Client: The target is the intracellular proteinase inhibitor BsuPI domain-containing protein from Bacteroidota, and this sequence may be only one domain of it. The binder is a nanobody. Numbers run sequentially along each chain as shown.
Target sequence: MLLFSSYTVTAQRGYTEFETEDNMMVMYRWQRATFFKKDSDAVLNLRVTNQNETAVNWTYIVGFYEKGILVYQSEKNQLCFKPGQTRRGGLAGLRFSLEGMKQEDTEKEGFAWDFVTFDVEEVDSCN
Starting nanobody: QVQLQESGGGLVQPGGSLRLSCAASGFTFSPSNVGWFRQAPGKEREFVAASRLIRGRTNYADSVKGRFTISTDNAKNTVYLQMNSLNSGDTAVYYCAAGYPSSRPASEEDAYDYWGQGTQVTVSS

Computed backbone of the complex, before any changes:
Amino acid sequence: MLLFSSYTVTAQRGYTEFETEDNMMVMYRWQRATFFKKDSDAVLNLRVTNQNETAVNWTYIVGFYEKGILVYQSEKNQLCFKPGQTRRGGLAGLRFSLEGMKQEDTEKEGFAWDFVTFDVEEVDSCN
Amino acid sequence: QVQLQESGGGLVQPGGSLRLSCAASGFTFSPSNVGWFRQAPGKEREFVAASRLIRGRTNYADSVKGRFTISTDNAKNTVYLQMNSLNSGDTAVYYCAAGYPSSRPASEEDAYDYWGQGTQVTVSS
């Protein structure tokens, strides 16, 4: 029985599946910036996997929305992924927060995050 | 008071086409995500199609891809579902759903805040 190991990798790592677009699988989780401080800012952490058989440059902008209104927009970022590569973490440019926004704000009706820009371009190799 | 009203359902032969409409009052589709779901007798309600506000993305259930098209007319505050090449597996009550953008997958019912009453589509020879 592979009850916990085969049903979702997301549940075992605390990540939630967002969506796959252009074979870029995106997973996310919300965390407090300071684990022991309940009122510290909420941080969106992305875990992204290139499911293409080629290397790609992925250009992205993340936005936070309240009732359809953009309240935060990240800088434009670009990352190169080798075929099958997963990237995550702040050094990769995959952590996002809005000063003053708390974990509970991310749970309110009408709150959402999504990509403002999501562009995938095939390349020969990452260097 | 938000109300969504579906129309355009009916009886159609296999291979035929129908266009469903969903008109909103007390709510503007332009700043929202919209979706279509369906429920056949004795089955759970299932996702059909969605159109998302952010970047204009659309999603379709595998069983309807290539046959169904979701679209919107902001001037009429109306959402459409064009259904082509219908078969008996498409027989169901079709529901329109709408809500503000959500981080939940568009295929999940809890991504939507408002629901219509449904319109019956019957595909029968």
Which part of the target does the nanobody face?

Consultant: It faces a largely acidic strand surface, with E19 and E21 on one strand and D114 on another, next to F115 to F118. A loop with K67 and G68 borders it, and Y65 lies nearby. From the binder's CDR2, R52 forms a salt bridge with E19, R55 with E21, and R57 with E19, E21 and D114, while I54 packs against Y65 and D114. In CDR3, Y100 rests on K67, P101 on G68, and S103 hydrogen-bonds to the backbone of W113. Structures and binding effects alike are computed, not measured, and may be wrong. The template is the best design so far, and every edit is judged against it.

Client: The first round changes one CDR2 residue, R55Y. What happens?

Consultant: R55Y is predicted to bind far worse, so the template stays. R55 forms a salt bridge with the target's E21, hydrogen-bonds to the backbone of F115 and packs along F115 to F118. With Y55, the prediction settles on no reliable placement. A likely reason is that tyrosine carries no positive charge to pair with E21.

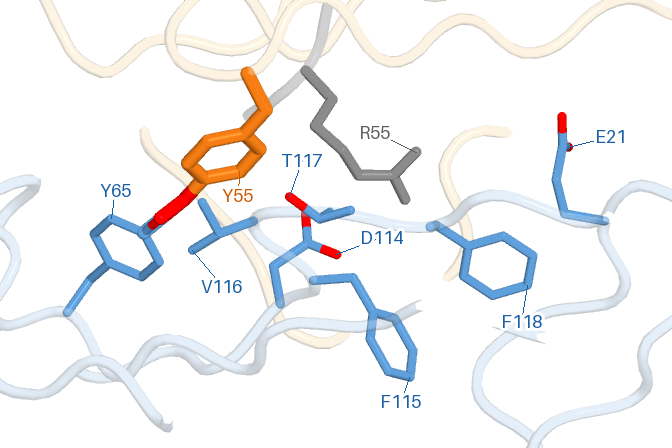
Close-up of R55Y, with the old side chain in gray, the new one in orange and target residues including E21, F115 and F118 in blue. These views use one predicted model apiece and draw its polar contacts as dashes; the text follows the consensus of the predictions, so the two can differ.

Client: The next round combines R57S in CDR2 with R104V and A106I in CDR3. How does it score?

Consultant: Predicted binding is essentially unchanged, and the template is kept. S57 gives up all three of R57's salt bridges and only packs on the target's E21. V104, like R104, has no steady contact, and I106 grazes E19 much as A106 does. The binder shifts, and R55 gains a salt bridge with D114, which may offset some of the charge lost at 57.

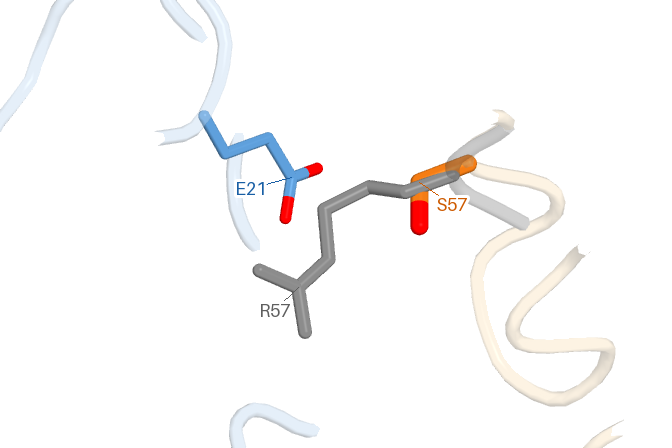
Close-up of R57S near the target's E21, with the old binder laid onto the new pose.

Client: Now R57Y in CDR2, with Y100F and S102T in CDR3?

Consultant: This one scores level with the template, which stays as it is. Y57 replaces the salt bridges with a hydrogen bond to the backbone of the target's T20 and packing on E21. F100 packs on G68 instead of K67, and T102 makes only passing contacts, as S102 does. R55 again picks up D114, so the same compensation may be at work.

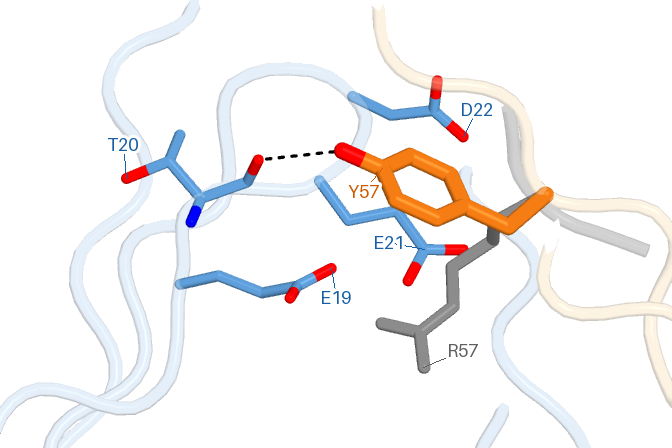
Close-up of R57Y beside the target's E19, T20, E21 and D22, with the old binder laid onto the new pose.

Client: Next is a single CDR2 edit, R52N. Its effect?

Consultant: Predicted binding is greatly reduced, and R52 remains in the template. R52 holds a salt bridge with the target's E19, while the N52 version has no dependable modelled pose. Asparagine is shorter and neutral, so it probably cannot replace that charge pairing.

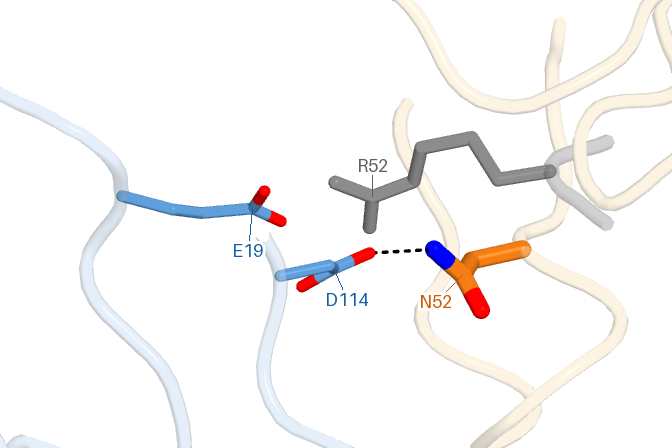
Close-up of R52N near the target's E19 and D114.

Client: What about I54P in CDR2 together with P101S and P105T in CDR3?

Consultant: The trio scores far below the template and is dropped. I54 packs on the target's Y65 and D114, P101 on G68, and P105 only skims E17, F18 and E19. The edited binder cannot be placed with confidence, so no new contacts can be read, and nothing shows which edit does the damage.

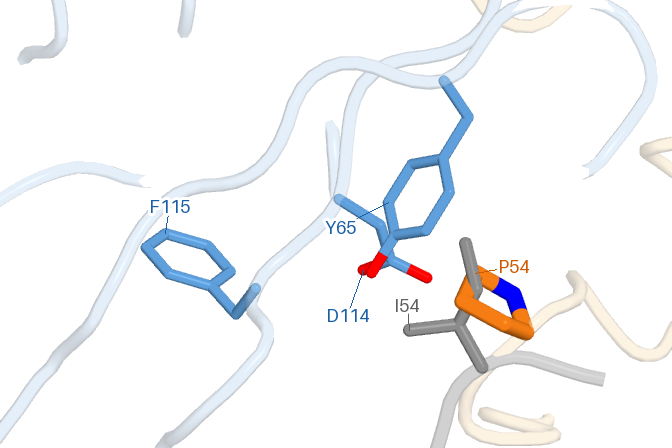
Close-up of I54P near the target's Y65, D114 and F115.

Client: And N59Y, alone, at the end of CDR2?

Consultant: N59Y is predicted to bind better, and Y59 is carried forward in a new template. N59 merely brushes the target's E19, whereas Y59 hydrogen-bonds to it and packs on it. There is a cost nearby: I54 loses D114, and R57 loses its salt bridge with E21. Tyrosine's larger side chain, with its hydroxyl, plausibly makes more of this spot than asparagine does.

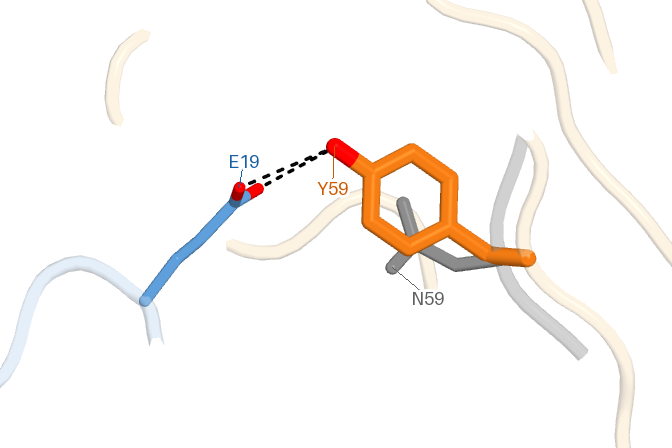
Close-up of N59Y at the target's E19.

Client: With Y59 in place, A106I is tried by itself in CDR3. Where does it land?

Consultant: It scores below the template, so A106 stays. A106 has no steady contact, and I106 gains a backbone hydrogen bond to the target's E19. But the binder shifts: R57 swaps its salt bridges with E19 and D114 for one with D22, and Y59 loses its hydrogen bond to E19. R52 does gain a salt bridge with D114. The bulkier isoleucine may force a shift that costs more than it brings.

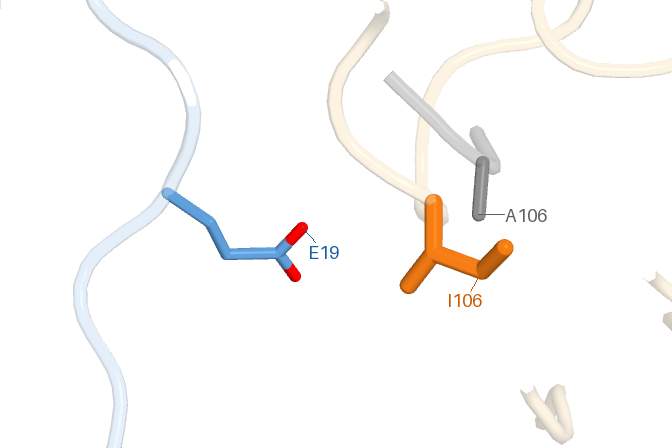
Close-up of A106I near the target's E19.

Client: F29L, a lone edit in CDR1?

Consultant: Predicted binding is reduced, and F29 is retained. Neither F29 nor L29 has a steady contact with the target, so the contacts do not explain the drop.

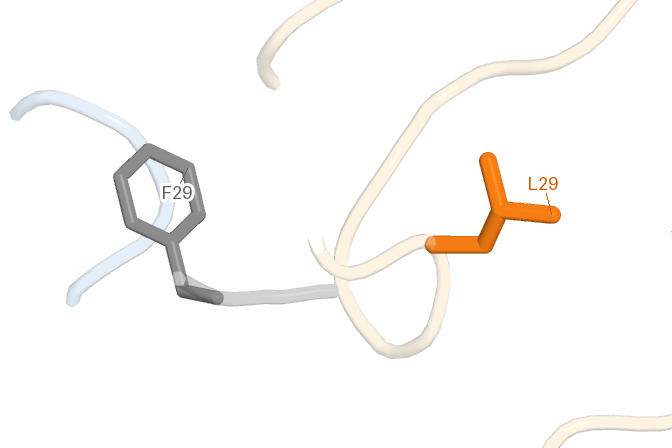
Close-up of F29L, with the old binder laid onto the new pose and no target residue close enough to be drawn.

Client: The following round joins F29L to I54V in CDR2 and Y100G in CDR3. What does that do?

Consultant: It is predicted to bind far worse, and the template holds. I54 packs on the target's Y65 and Y100 on K67, but the triple edit leaves no trustworthy pose. F29L alone causes a smaller drop, so the rest probably comes from I54V, Y100G or the combination. Both of those edits trim side-chain bulk, which may weaken the packing.

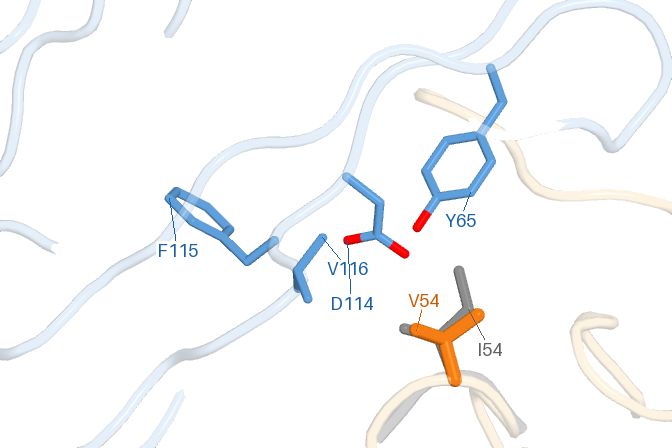
Close-up of I54V near the target's Y65, D114, F115 and V116.

Client: Next, R57Y and Y59N in CDR2 with A106I in CDR3. Y59N restores the original residue. The result?

Consultant: The set scores above the template, and Y57, N59 and I106 all go forward. Y57 trades R57's salt bridges with the target's E19 and D114 for packing on E19 and E21. N59 gives up Y59's contacts with E19, while I106 supplies a backbone hydrogen bond to that residue. The binder shifts, R55 leaves V116 and T117, and R52 adds packing on F18 and a salt bridge with D114. That new bridge may cover for the charge lost at 57. A106I alone scores worse on the previous template, so the gain belongs to the combination.

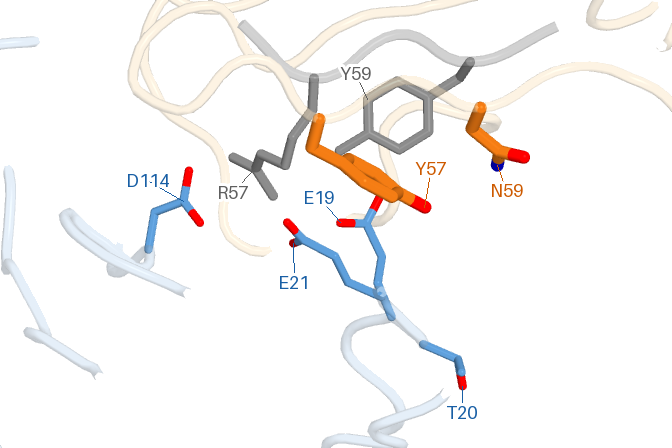
Close-up of R57Y and Y59N near the target's E19, T20, E21 and D114.

Client: On this new template, R55N and Y57K in CDR2 are paired with P101M in CDR3. Better or worse?

Consultant: Much worse, by prediction, and none of the three is kept. R55 now has salt bridges with the target's E21 and D114 as well as its hold on F115. Y57 packs on E19 and E21, and P101 on Y65 and G68. The edited binder has no convincing pose. Neutral N55 cannot form R55's salt bridges, a likely contributor given how R55Y fares alone, but the other two edits are not cleared.

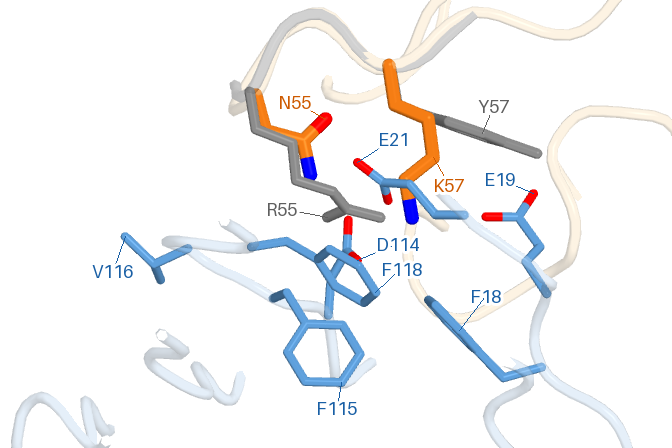
Close-up of R55N and Y57K, with the variant laid onto the earlier design's pose near target residues including E19, E21, D114 and F115.

Client: A related set is R55N and Y57N in CDR2 with P105W in CDR3. How does it compare?

Consultant: Predicted binding again falls steeply, leaving the template as it was. The same R55 and Y57 contacts are at stake, along with P105's packing on the target's E19. The model finds no placement it can stand behind. Losing the positive charge at 55 is again a reasonable suspect, though the round cannot separate it from Y57N or P105W.

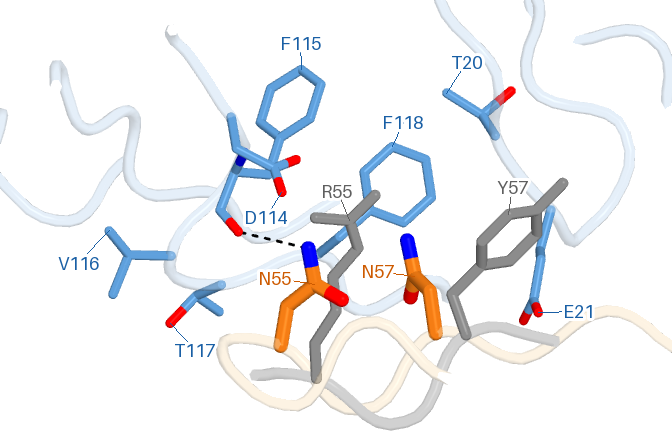
Close-up of R55N and Y57N near target residues including E21, D114, F115 and F118.

Client: F29L returns, now with S30P in CDR1 and Y112F in CDR3. What is the outcome?

Consultant: The trio is predicted to bind better, and L29, P30 and F112 join the template. L29 now packs on the target's G68, where F29 has no steady contact. Positions 30 and 112 touch nothing steadily before or after. R55 adds a salt bridge with E19, and this extra charge pairing may help. F29L alone scores worse on an earlier template, so the credit cannot be given to any one edit.

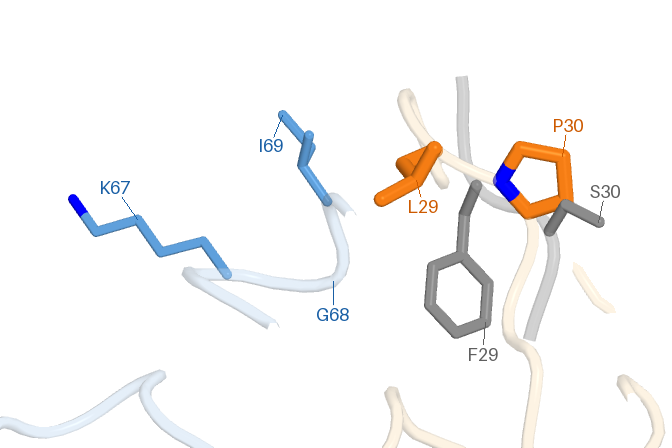
Close-up of F29L and S30P near the target's K67, G68 and I69.

Client: Then I54F and R55Y in CDR2 with P101E in CDR3?

Consultant: This scores far below the template and is set aside. I54 and P101 both pack on the target's Y65, and R55 bridges E19, E21 and D114. The edited binder is modelled in a different position: F54 packs on E66 and V71, Y55 hydrogen-bonds to E66 and packs on L98, M101 and D105, and E101 only brushes Q73. Without R55's charge, little may hold the binder to the acidic site, though the edits are not tested apart here.

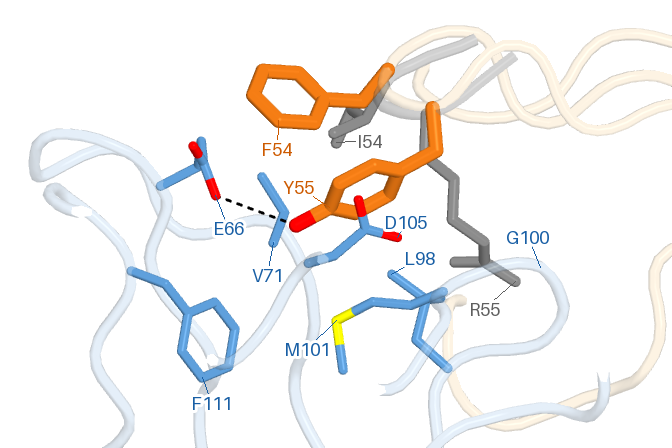
Close-up of I54F and R55Y, with the old binder laid onto the new pose near target residues including E66, V71, L98 and M101.

Client: R55Q and Y57A in CDR2, with S103N in CDR3?

Consultant: A large predicted loss, so the template is unchanged. Q55 hydrogen-bonds to the target's D114 and packs on T20 and F118, but R55's three salt bridges are gone. A57 packs on E19 and T20, and N103 keeps the hydrogen bond to the backbone of W113. Elsewhere, R52 loses D114 and L29 loses G68. Glutamine is polar but uncharged, which probably makes it a weak stand-in for arginine here.

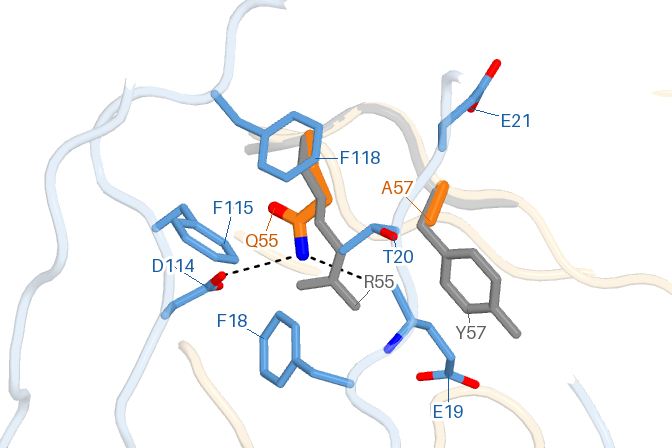
Close-up of R55Q and Y57A, with the old binder laid onto the new pose near target residues including E19, E21, D114 and F118.

Client: What of L29Y in CDR1 with S102T and R104Y in CDR3?

Consultant: It is predicted to bind worse, though without the steep fall of some other sets, and the template stands. Y29 packs on the target's I69 rather than G68. T102 makes the same glancing contacts as S102, and Y104 loses R104's faint touch on T16. These small changes do not clearly explain the result or single out an edit.

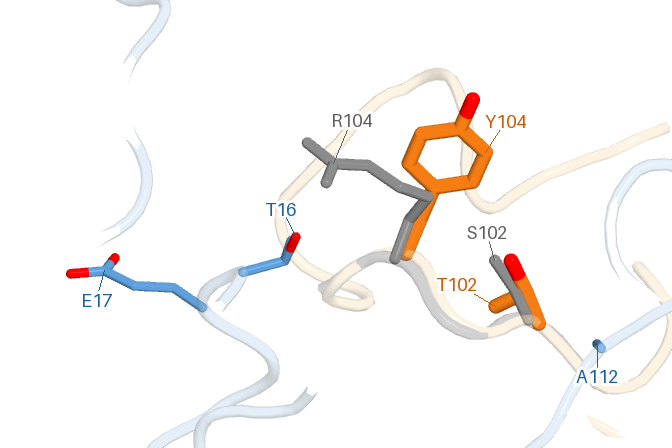
Close-up of S102T and R104Y near the target's T16, E17 and A112.

Client: And P101L, S103V and P105L, all in CDR3?

Consultant: Predicted binding drops heavily, and all three are rejected. L101 loses P101's packing on the target's Y65. V103 loses the side-chain hydrogen bond to the backbone of W113, and its own backbone bonds to Y28 instead. L105 packs on E17 and E19, yet R52 loses D114 and L29 loses G68. Valine's nonpolar side chain cannot make S103's hydrogen bond, which may be part of the problem.

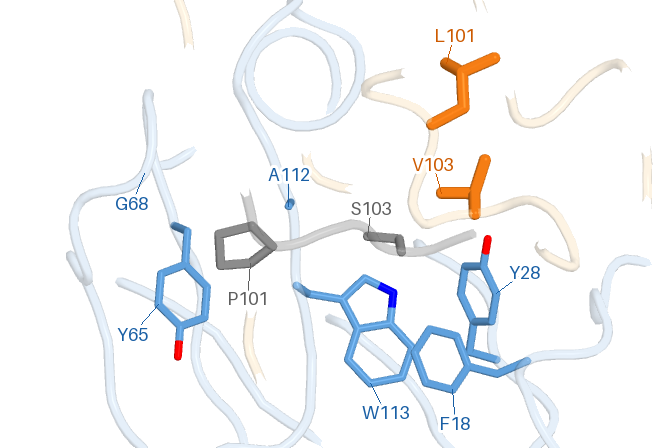
Close-up of P101L and S103V near target residues including Y28, Y65, G68 and W113.

Client: Which design stands as the overall best?

Consultant: The one from the F29L, S30P and Y112F round. It differs from the start by those edits plus R57Y and A106I, and is predicted to bind far better than the start.
Final nanobody: QVQLQESGGGLVQPGGSLRLSCAASGFTLPPSNVGWFRQAPGKEREFVAASRLIRGYTNYADSVKGRFTISTDNAKNTVYLQMNSLNSGDTAVYYCAAGYPSSRPISEEDAFDYWGQGTQVTVSS

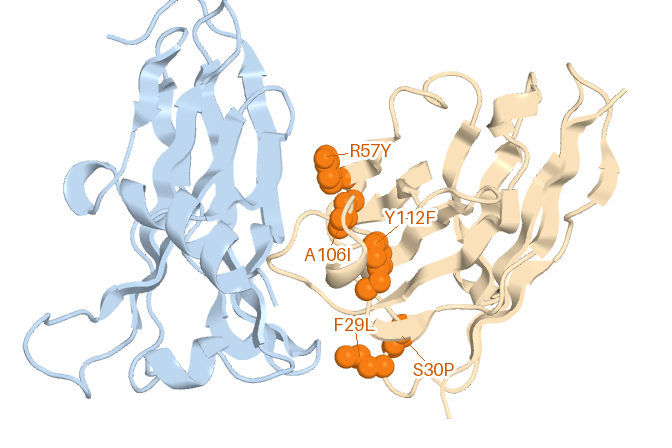
The whole final complex, with the target in pale blue, the binder in pale orange and the side chains that differ from the start as orange spheres.

Client: So what does this target want from a binder?

Consultant: Above all, the predictions favor positive charge facing the target's E19, E21 and D114. R52 and R55 carry that role, and the single edits R52N and R55Y each cost a great deal. N55 and Q55 also appear only in sets that score far worse.

Position 57 is more flexible. Serine and tyrosine each hold level in mixed sets on the start, and Y57 is in the best design, packing on E19 and E21. Lysine, asparagine and alanine there appear only in poor sets that also change R55, so their own effect is unknown.

Beside Y65 and G68, the predictions favor keeping I54 and P101. Every set that replaces either one scores far worse, though neither is tested alone. S103 is worth keeping for its hydrogen bond to the backbone of W113, but N103 keeps that bond in a failing set, so the bond alone is not enough. At 100, an aromatic residue looks safer than glycine, again from mixed sets.

Other positions depend on their surroundings. Y59 helps beside R57, while the best design has N59 beside Y57. I106 and L29 each score worse alone but sit in sets that improve. The predictions therefore favor avoiding neutral residues at 52 and 55, and retesting the supporting positions whenever their neighbors change.